# Editing a minibinder against a Bacteroides BFN domain-containing protein

The binder covered a patch of strands on a BFN domain-containing protein from Bacteroides, where aromatic and aliphatic side chains were bordered by polar loops and helices. An 89-residue minibinder reached this surface mainly through a central loop and its fourth helix. All structures and binding effects here were computed, so however plausible, they remain unmeasured predictions.

Target sequence: MSSEIELHIKQVYESQSKVGAYSLLLEENKGKRRQIPIIIGEKEAHSIICAINEIPNSRPLTHDLMISCFDFLEAKISKILIYKVISGVYYSYIYLNKGDQYTRIDARTSDAIALAIRLNTPIFIEEEILNQESVEIVLDEDSDEDKSSGNPEYITFGMEISEKDKLENQLKEAIQKENYELASILRDQIADLEK

Starting binder, the first working design: MSEEEKIKEEQLEELIRKVREVARKFGLSEEQIEEGLEAYSKPLIELVYDEDGEGYEDIDFSEPREFLRKNGIDVKKFMAVLFVALFMR

In silico complex, binder last:
């Protein structure tokens, strides 16, 4: 039986080469800090970013709706496990408890993570997958001599960006993609911060 | 050619240019770069031409990774090259 390794979200990167493509970068909590990137779409990234930043939405997202359904049905998520990879495609289980009953549900890894963040549920991966798929994501310009300065590209959507800067970046993206409903919500949120 | 196809074709050309630039920084030879780009052409096209992004988690990298292994090209290095080309700078 392989070990299960606990992960956290290190960062969400937006592609500068393909509008609407994002990478979800997962990192090992302890030890070698191995990293796994997963390419996801804008809808998946938006849900994850909203959860990470605790951004309230005027209407529930799909993952908010799912949690409401679990609450009504008295089903609780105990953990997420990334259990299989086939050619770069990641497979996850959502582990559910309802009373004395236990089950697991197959899910896309992006959906499992979106739920896990909202519920503060631990995220695990089978160690053999981490060994096979981890990559080194450090450019030679920044990796050897000056790690204190940070690479601006690494923190574009990281937790170190101020809340206002995060909202302003999201607003620019919403306008660029002509999502004016989201843009209006973000403008209102930015205005509230400036009060 | 439609305006949508022109935009996607330009995006693909830009991505390929970035892959070459990054791969050179990682020390890959020009031959390794061209072989890797040819092997990855199908999944890169899938990425660029997927309009709504719903298939991004399902992009299949098995064929290009196997090609790199058989030809002695470092698979993890090329994976890192692609990540940097897509998501950094």
């Amino acid at each position: 039986m392989s070990s299960e390794i606990e992960l956290h979200i290190k960062q969400v990167y937006e592609s500068q080469s393909k509008v609407g493509a994002y990478s979800l970068l997962l990192e090992e909590n302890k030890g070698k800090r191995r990293q796994i990137p997963i390419i996801i779409g804008e809808k998946e990234a938006h849900s994850i970013i909203c959860a990470i930043n605790e951004i309230p939405n005027s209407r529930p997202l799909t993952h908010d709706l799912m949690i409401s359904c679990f609450d009504f049905l008295e089903a609780k998520i105990s953990k997420i496990l990334i259990y299989k990879v086939i050619s770069g495609v990641y497979y996850s289980y959502i582990y559910l408890n309802k009373g004395d009953q236990y089950t697991r549900i197959d899910a896309r890894t992006s959906d499992a993570i979106a739920l896990a963040i909202r519920l503060n549920t631990p995220i695990f991966i089978e160690e053999e997958i981490l060994n096979q798929e981890s990559v080194e994501i450090v450019l030679d310009e920044d990796s050897d001599e000056d790690k204190s300065s940070g690479n601006p590209e690494y923190i574009t959507f990281g937790m170190e960006i101020s809340e206002k800067d995060k909202l302003e970046n999201q607003l620019k993206e919403a306008i660029q993609k002509e999502n004016y409903e989201l843009a209006s919500i973000l403008r209102d949120q930015i205005a509230d911060l400036e009060k | 050619m439609s305006e949508e196809e022109k935009i996607k074709e330009e995006q693909l050309e830009e991505l390929i240019r970035k892959v070459r630039e990054v791969a050179r920084k990682f020390g890959l030879s020009e031959e390794q770069i061209e072989e890797g780009l040819e092997a990855y052409s199908k999944p890169l096209i899938e990425l660029v031409y997927d309009e709504d992004g719903e298939g991004y988690e399902d992009i299949d990298f098995s064929e290009p990774r196997e090609f790199l292994r058989k030809n002695g090209i470092d698979v993890k290095k090329f994976m890192a090259v692609l990540f940097v080309a897509l998501f950094m700078r």

## Y56W/E57S/K76D/F83W

Binder Tyr56 lay against target Ala21 and Ile39 to Gly41, while binder Glu57 paired with target Arg108 and hydrogen-bonded to Ser110. The binder's Lys76 bonded to target Asn131 and Ser134, and its Phe83 rested on target Tyr13, Ser23, Pro37 and Ile137. Y56W/E57S/K76D/F83W was a large predicted regression from the working design. No reliable pose emerged, and no single edit could be blamed.

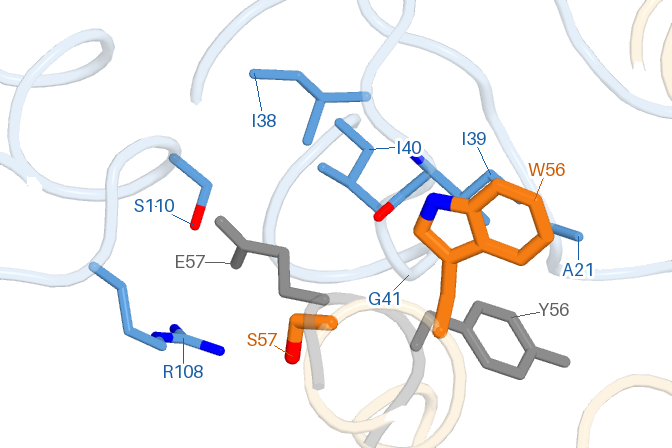
E57S and Y56W, overlaid on the earlier pose near target Ala21, Ile39, Arg108 and Ser110, with old side chains gray, new ones orange and target residues blue. Here and below, any dashes link polar atoms that lie close in one sampled model; the discussion ignores those that don't recur across predictions.

## V48I

Binder Val48, in helix 2, hydrogen-bonded through its backbone to target Lys18. Following V48I, the binder was predicted to bind more tightly, and this mutant became the working design. The bond remained, and new contacts included binder Leu15 on target Ser17 and binder Leu47 on target Lys18. The extra methyl group may have settled the helices against this target loop.

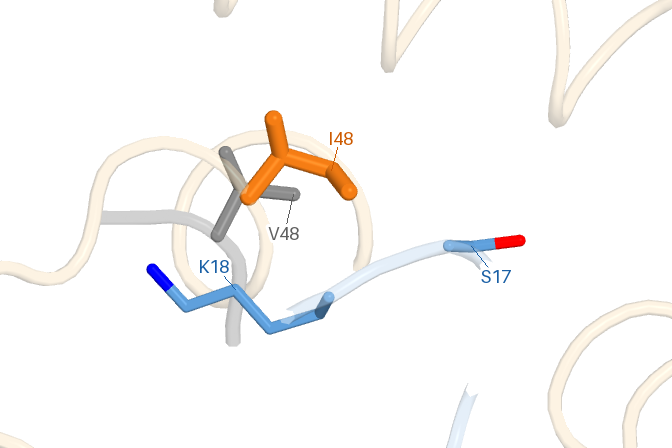
V48I beside target Ser17 and Lys18.

## L47I/E57Q/K76E/F87K

Binder Leu47 touched target Lys18, binder Glu57 bonded to target Ile39, Thr109 and Ser110, and binder Lys76 held target Asn131 and Ser134. Binder Phe87 lay across target Tyr13, Ser15, Tyr22, Ser23 and Ile39. When L47I/E57Q/K76E/F87K was modeled, the complex was strongly destabilized, with no dependable placement of the binder. Burying a charge in place of Phe87 was one possible cost among several.

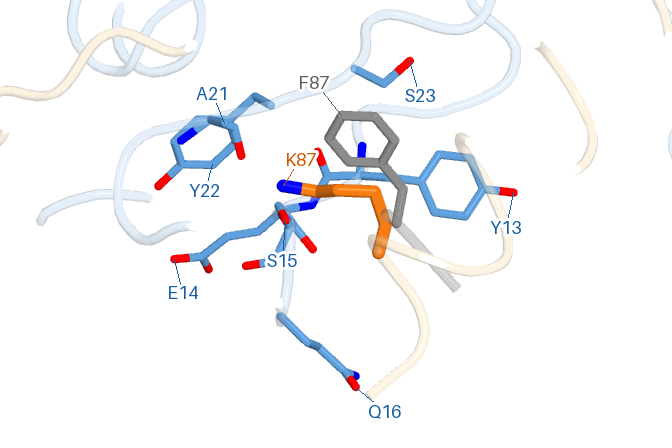
F87K, overlaid on the earlier pose near target Tyr13, Ser15, Tyr22 and Ser23.

## D50E

Binder Asp50, in the central loop, made a backbone hydrogen bond to target Lys18. According to the structural model, D50E decreased binding. That bond survived and binder Met88 reached target Leu139, but binder Leu47 left target Lys18 and binder Glu57 lost its backbone pairing with target Ile39. The longer side chain may have disturbed the loop's shape.

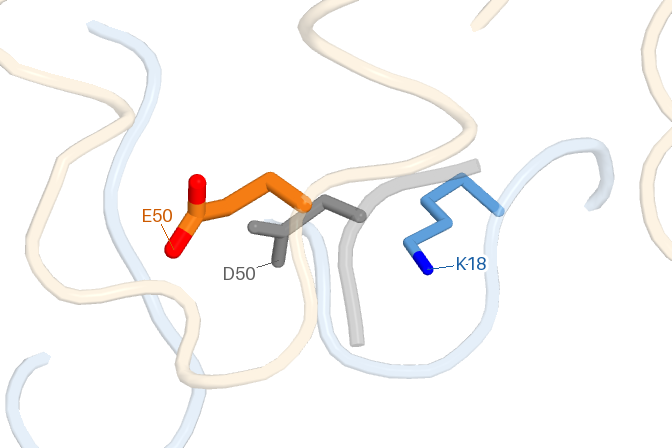
D50E beside target Lys18.

## E57A/A80S/L86F/F87M

Binder Glu57 and Phe87 held their sites around target Ser110 and Tyr13, respectively. Binder Ala80 grazed target Val135 and Glu136, and the backbone of binder Leu86 bonded to target Ser15 and Gln16. E57A/A80S/L86F/F87M marked a steep predicted decline, and its pose was uncertain. Losing both a carboxylate and a well-packed ring could have mattered, but the effects were inseparable.

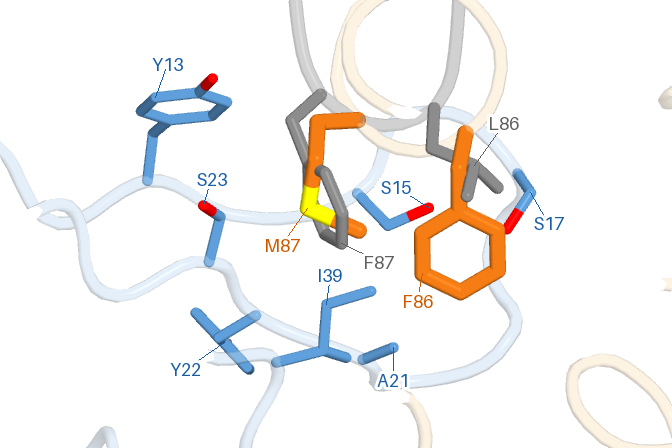
F87M and L86F near target Tyr13, Ser15, Ser17, Tyr22 and Ile39.

## Y56W

The ring of binder Tyr56 covered target Ala21, Ile39, Ile40 and Gly41. With Y56W alone, the binder was expected to bind far less tightly. Tryptophan touched target Gly20 and Ala21 but left the Ile39 to Gly41 strand, and binder Ser62 lost its bond to target Ser87. The larger ring probably could not lie where tyrosine had.

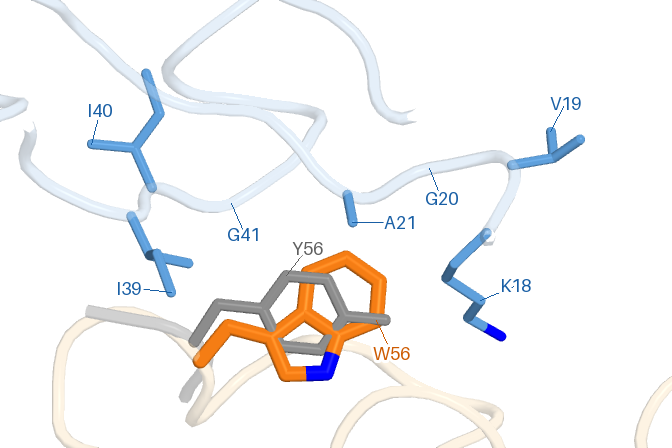
Y56W near target Gly20, Ala21 and Ile39 to Gly41.

## D60S

Binder Asp60, in the central loop, only skimmed target Ser87. Modeling D60S destabilized the complex severely. The pose shifted, with the new serine meeting target Gly88, Tyr90 and Glu133, and binder Asp58 replacing Glu57 as the backbone partner of target Ile39. Binder Leu15 and Leu47 came off target Ser17 and Lys18. Aspartate may have held the loop in register despite scarcely touching the target.

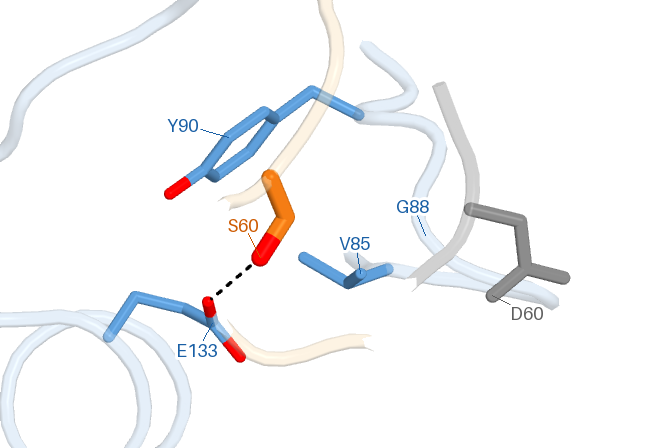
D60S near target Gly88, Tyr90 and Glu133, with the old binder overlaid on the new pose.

## E57D/F83H/F87L/R89K

Binder Glu57 bonded around target Ser110, binder Phe83 and Phe87 shared the patch around target Tyr13 and Ser23, and binder Arg89 brushed target Gln16. The model indicated that E57D/F83H/F87L/R89K greatly decreased binding, and it gave no trustworthy pose. Shortening the acid while replacing both phenylalanines may have loosened the loop and helix together.

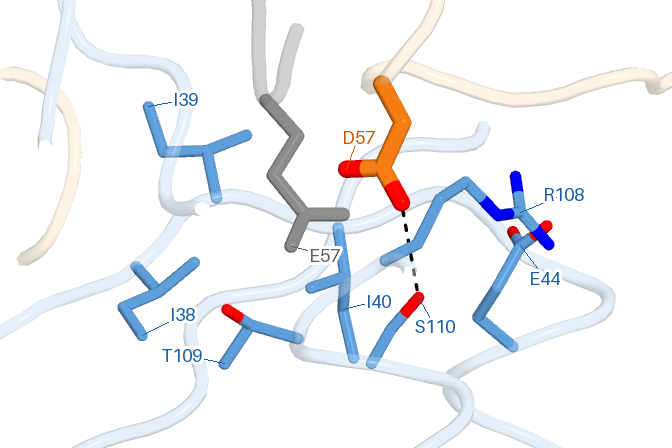
E57D near target Ile39, Arg108, Thr109 and Ser110.

## K76R

Binder Lys76, in helix 4, hydrogen-bonded to the backbones of target Asn131 and Ser134 and to the Ser134 side chain. K76R was a predicted step back from the working design. Arginine kept these bonds and touched target Glu133, while binder Ser62 lost its bond to target Ser87. Lysine's compact tip may have fitted better, though the local contacts did not explain the drop.

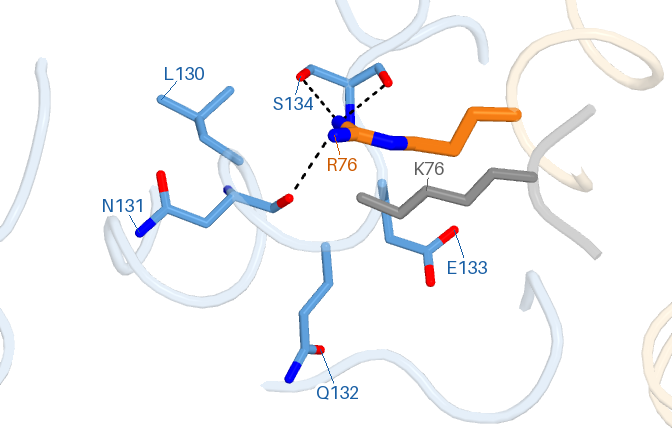
K76R beside target Asn131 to Ser134.

## K76A

The same binder lysine reached target Asn131 and Ser134, where a helix gave way to a loop. After K76A, the binder was predicted to bind much more weakly, and no convincing pose was found. Backbone carbonyls at a helix end generally welcome a positive hydrogen-bond donor, and alanine's lack of one likely removed an anchor.

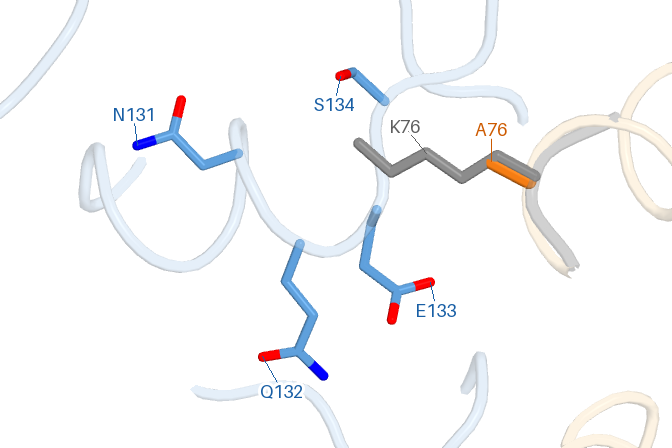
K76A, overlaid on the earlier pose beside target Asn131 to Ser134.

## M79K

Binder Met79, in helix 4, rested on target Val135. When M79K was modeled, the complex was stabilized, and the mutant became the working design, carrying V48I with it. Lysine kept Val135, added target Pro37, hydrogen-bonded to target Tyr90 and the Glu133 backbone, and formed a salt bridge with Glu133. Its carbon chain apparently did methionine's job while its tip reached polar partners. The gain came despite weaker ties from binder Glu57 and Ser62 to target Ile39 and Ser87.

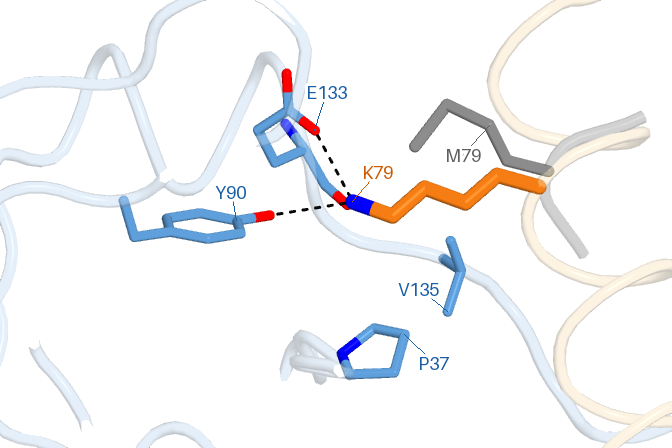
M79K among target Pro37, Tyr90, Glu133 and Val135.

## K25R/S62G/K76R/F83H

Binder Lys25 and Ser62 made glancing contact with target Leu139 and Ser87, respectively. Binder Lys76 lay along target Asn131, Gln132 and Ser134, and binder Phe83 sat among target Tyr13, Ser23, Pro37 and Ile137. By the model's estimate, K25R/S62G/K76R/F83H decreased binding. Histidine kept the ring's partners and bonded to Ser23, and glycine paired with the Ser87 backbone, but arginine lost the Asn131 bond. K76R had already fared worse alone and may have contributed.

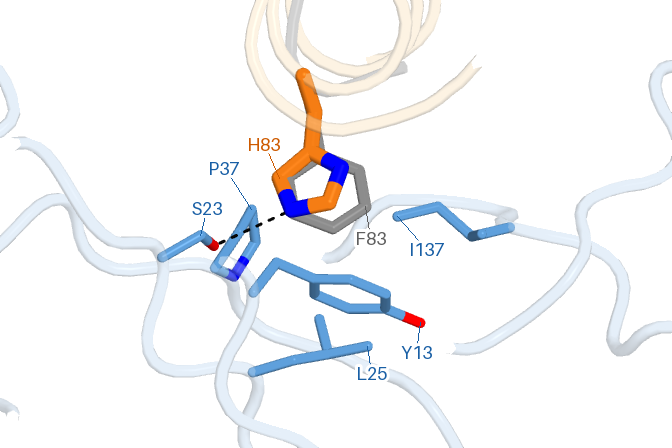
F83H among target Tyr13, Ser23, Pro37 and Ile137.

## Y56L

Binder Tyr56 still spanned target Ala21 and Ile39 to Gly41. Y56L was a major predicted regression. Leucine kept the other partners but missed Ile39, binder Phe61 lost its backbone bond to target Ser87, and binder Glu54 came near the like-charged target Glu44. Since tryptophan had also missed Ile39, the site seemed to need tyrosine's shape more than general hydrophobicity.

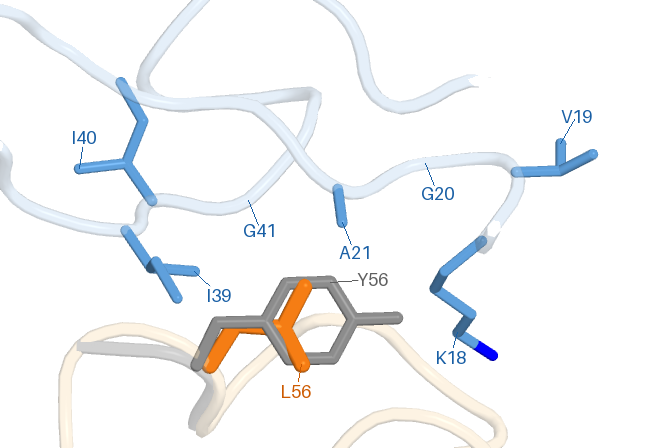
Y56L near target Ala21 and Ile39 to Gly41.

## S62G

Binder Ser62, at the start of helix 3, was now only lightly in touch with target Ser87. Following S62G alone, the binder was expected to bind less tightly. Glycine gained a backbone bond to Ser87 and binder Phe61 reached target Ile39, while binder Ala80 left target Val135. Added flexibility may have offset the gains, but the contacts gave no clear explanation.

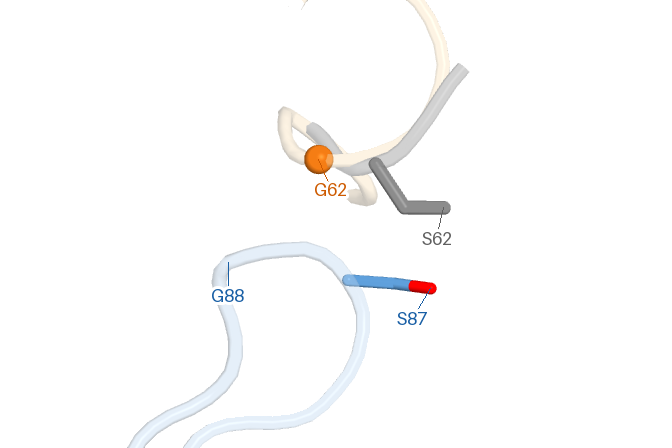
S62G beside target Ser87 and Gly88, with the old binder overlaid on the new pose.

## E57Q

Binder Glu57 hydrogen-bonded to the backbones of target Thr109 and Ser110 and to the Ser110 hydroxyl. The complex modeled with E57Q was destabilized. Glutamine kept Ser110, touched target Arg108 and paired with the target Ile39 backbone, but lost Thr109. A neutral amide probably suited these backbone NH groups and the nearby arginine less well than a carboxylate.

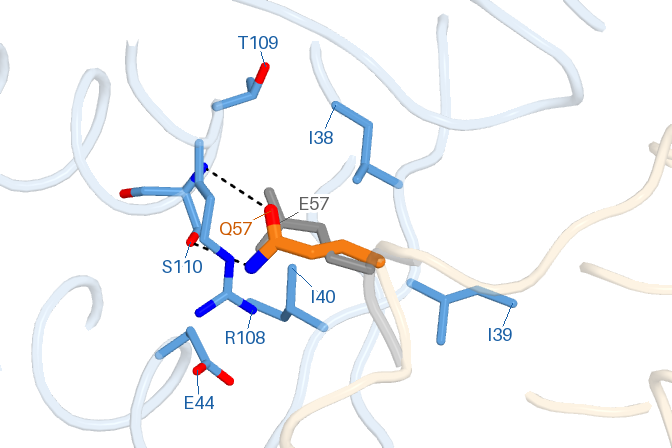
E57Q near target Ile39, Arg108, Thr109 and Ser110.

## F61Y/S62G/A80L/R89Q

Binder Phe61 paired with the backbone of target Ser87, which binder Ser62 grazed. Binder Ala80 touched target Val135, and binder Arg89 brushed target Gln16 and Ser149. According to the structural model, F61Y/S62G/A80L/R89Q increased binding, and the mutant became the working design. Tyrosine kept the backbone bond, leucine reached target Ile137, and glycine and glutamine stayed peripheral. Elsewhere, binder Lys8 no longer sat near the like-charged target Lys18. Better packing or less repulsion could have helped, but no edit could be credited alone, and S62G by itself had been unfavorable.

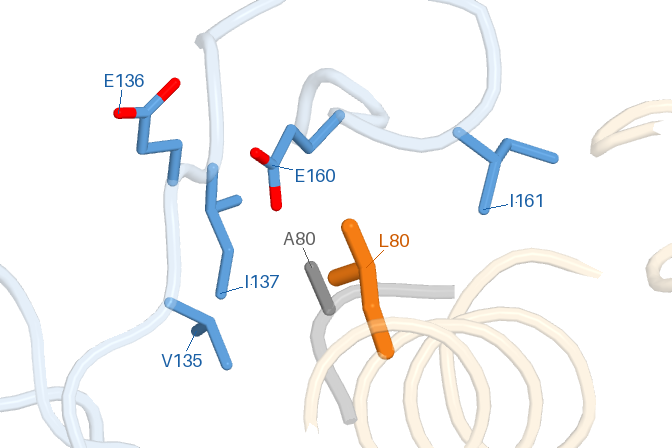
A80L near target Val135, Glu136 and Ile137.

## What the target favored

The best design carried V48I/F61Y/S62G/M79K/A80L/R89Q. It was predicted to bind far better than the start, with a confidently modeled interface.

Final binder: MSEEEKIKEEQLEELIRKVREVARKFGLSEEQIEEGLEAYSKPLIELIYDEDGEGYEDIDYGEPREFLRKNGIDVKKFKLVLFVALFMQ

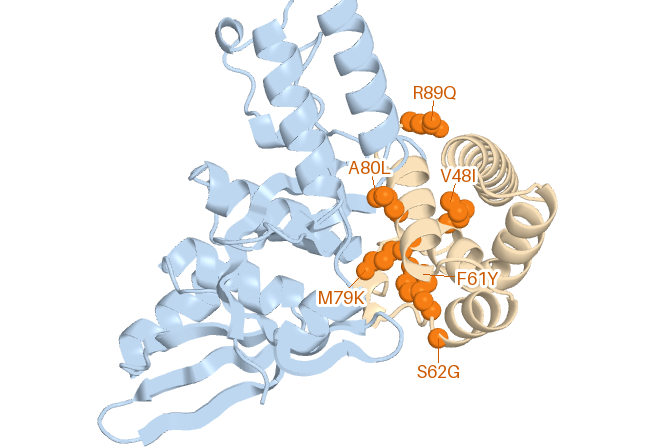
The final complex, with the target pale blue, the binder pale orange and side chains that differ from the start as orange spheres.

In the binder's central loop, the predictions favored tyrosine at 56, against target Ala21 and Ile39 to Gly41, and glutamate at 57, beside target Arg108 and Ser110. They also favored aspartate at binder positions 50 and 60, probably for loop shape, and isoleucine at 48 beside target Lys18.

On helix 4, they favored lysine at 76 for the backbone of target Asn131 and Ser134, and at 79 for packing on target Pro37 and Val135 while pairing with Glu133. Binder Phe83 and Phe87 covered the patch around target Tyr13, and binder Leu80 met target Ile137, although these positions were never edited alone. Backbone bonds from binder Tyr61 to target Ser87, and from binder Ala85 and Leu86 to target Ser15 through Ser17, held the edges.

The predictions argued against tryptophan or leucine at binder position 56, removing the charge at 57, replacing Lys76, and altering Asp50 or Asp60. They also cautioned against judging an edit by its new hydrogen bonds, since several mutants gained them while their computed binding fell.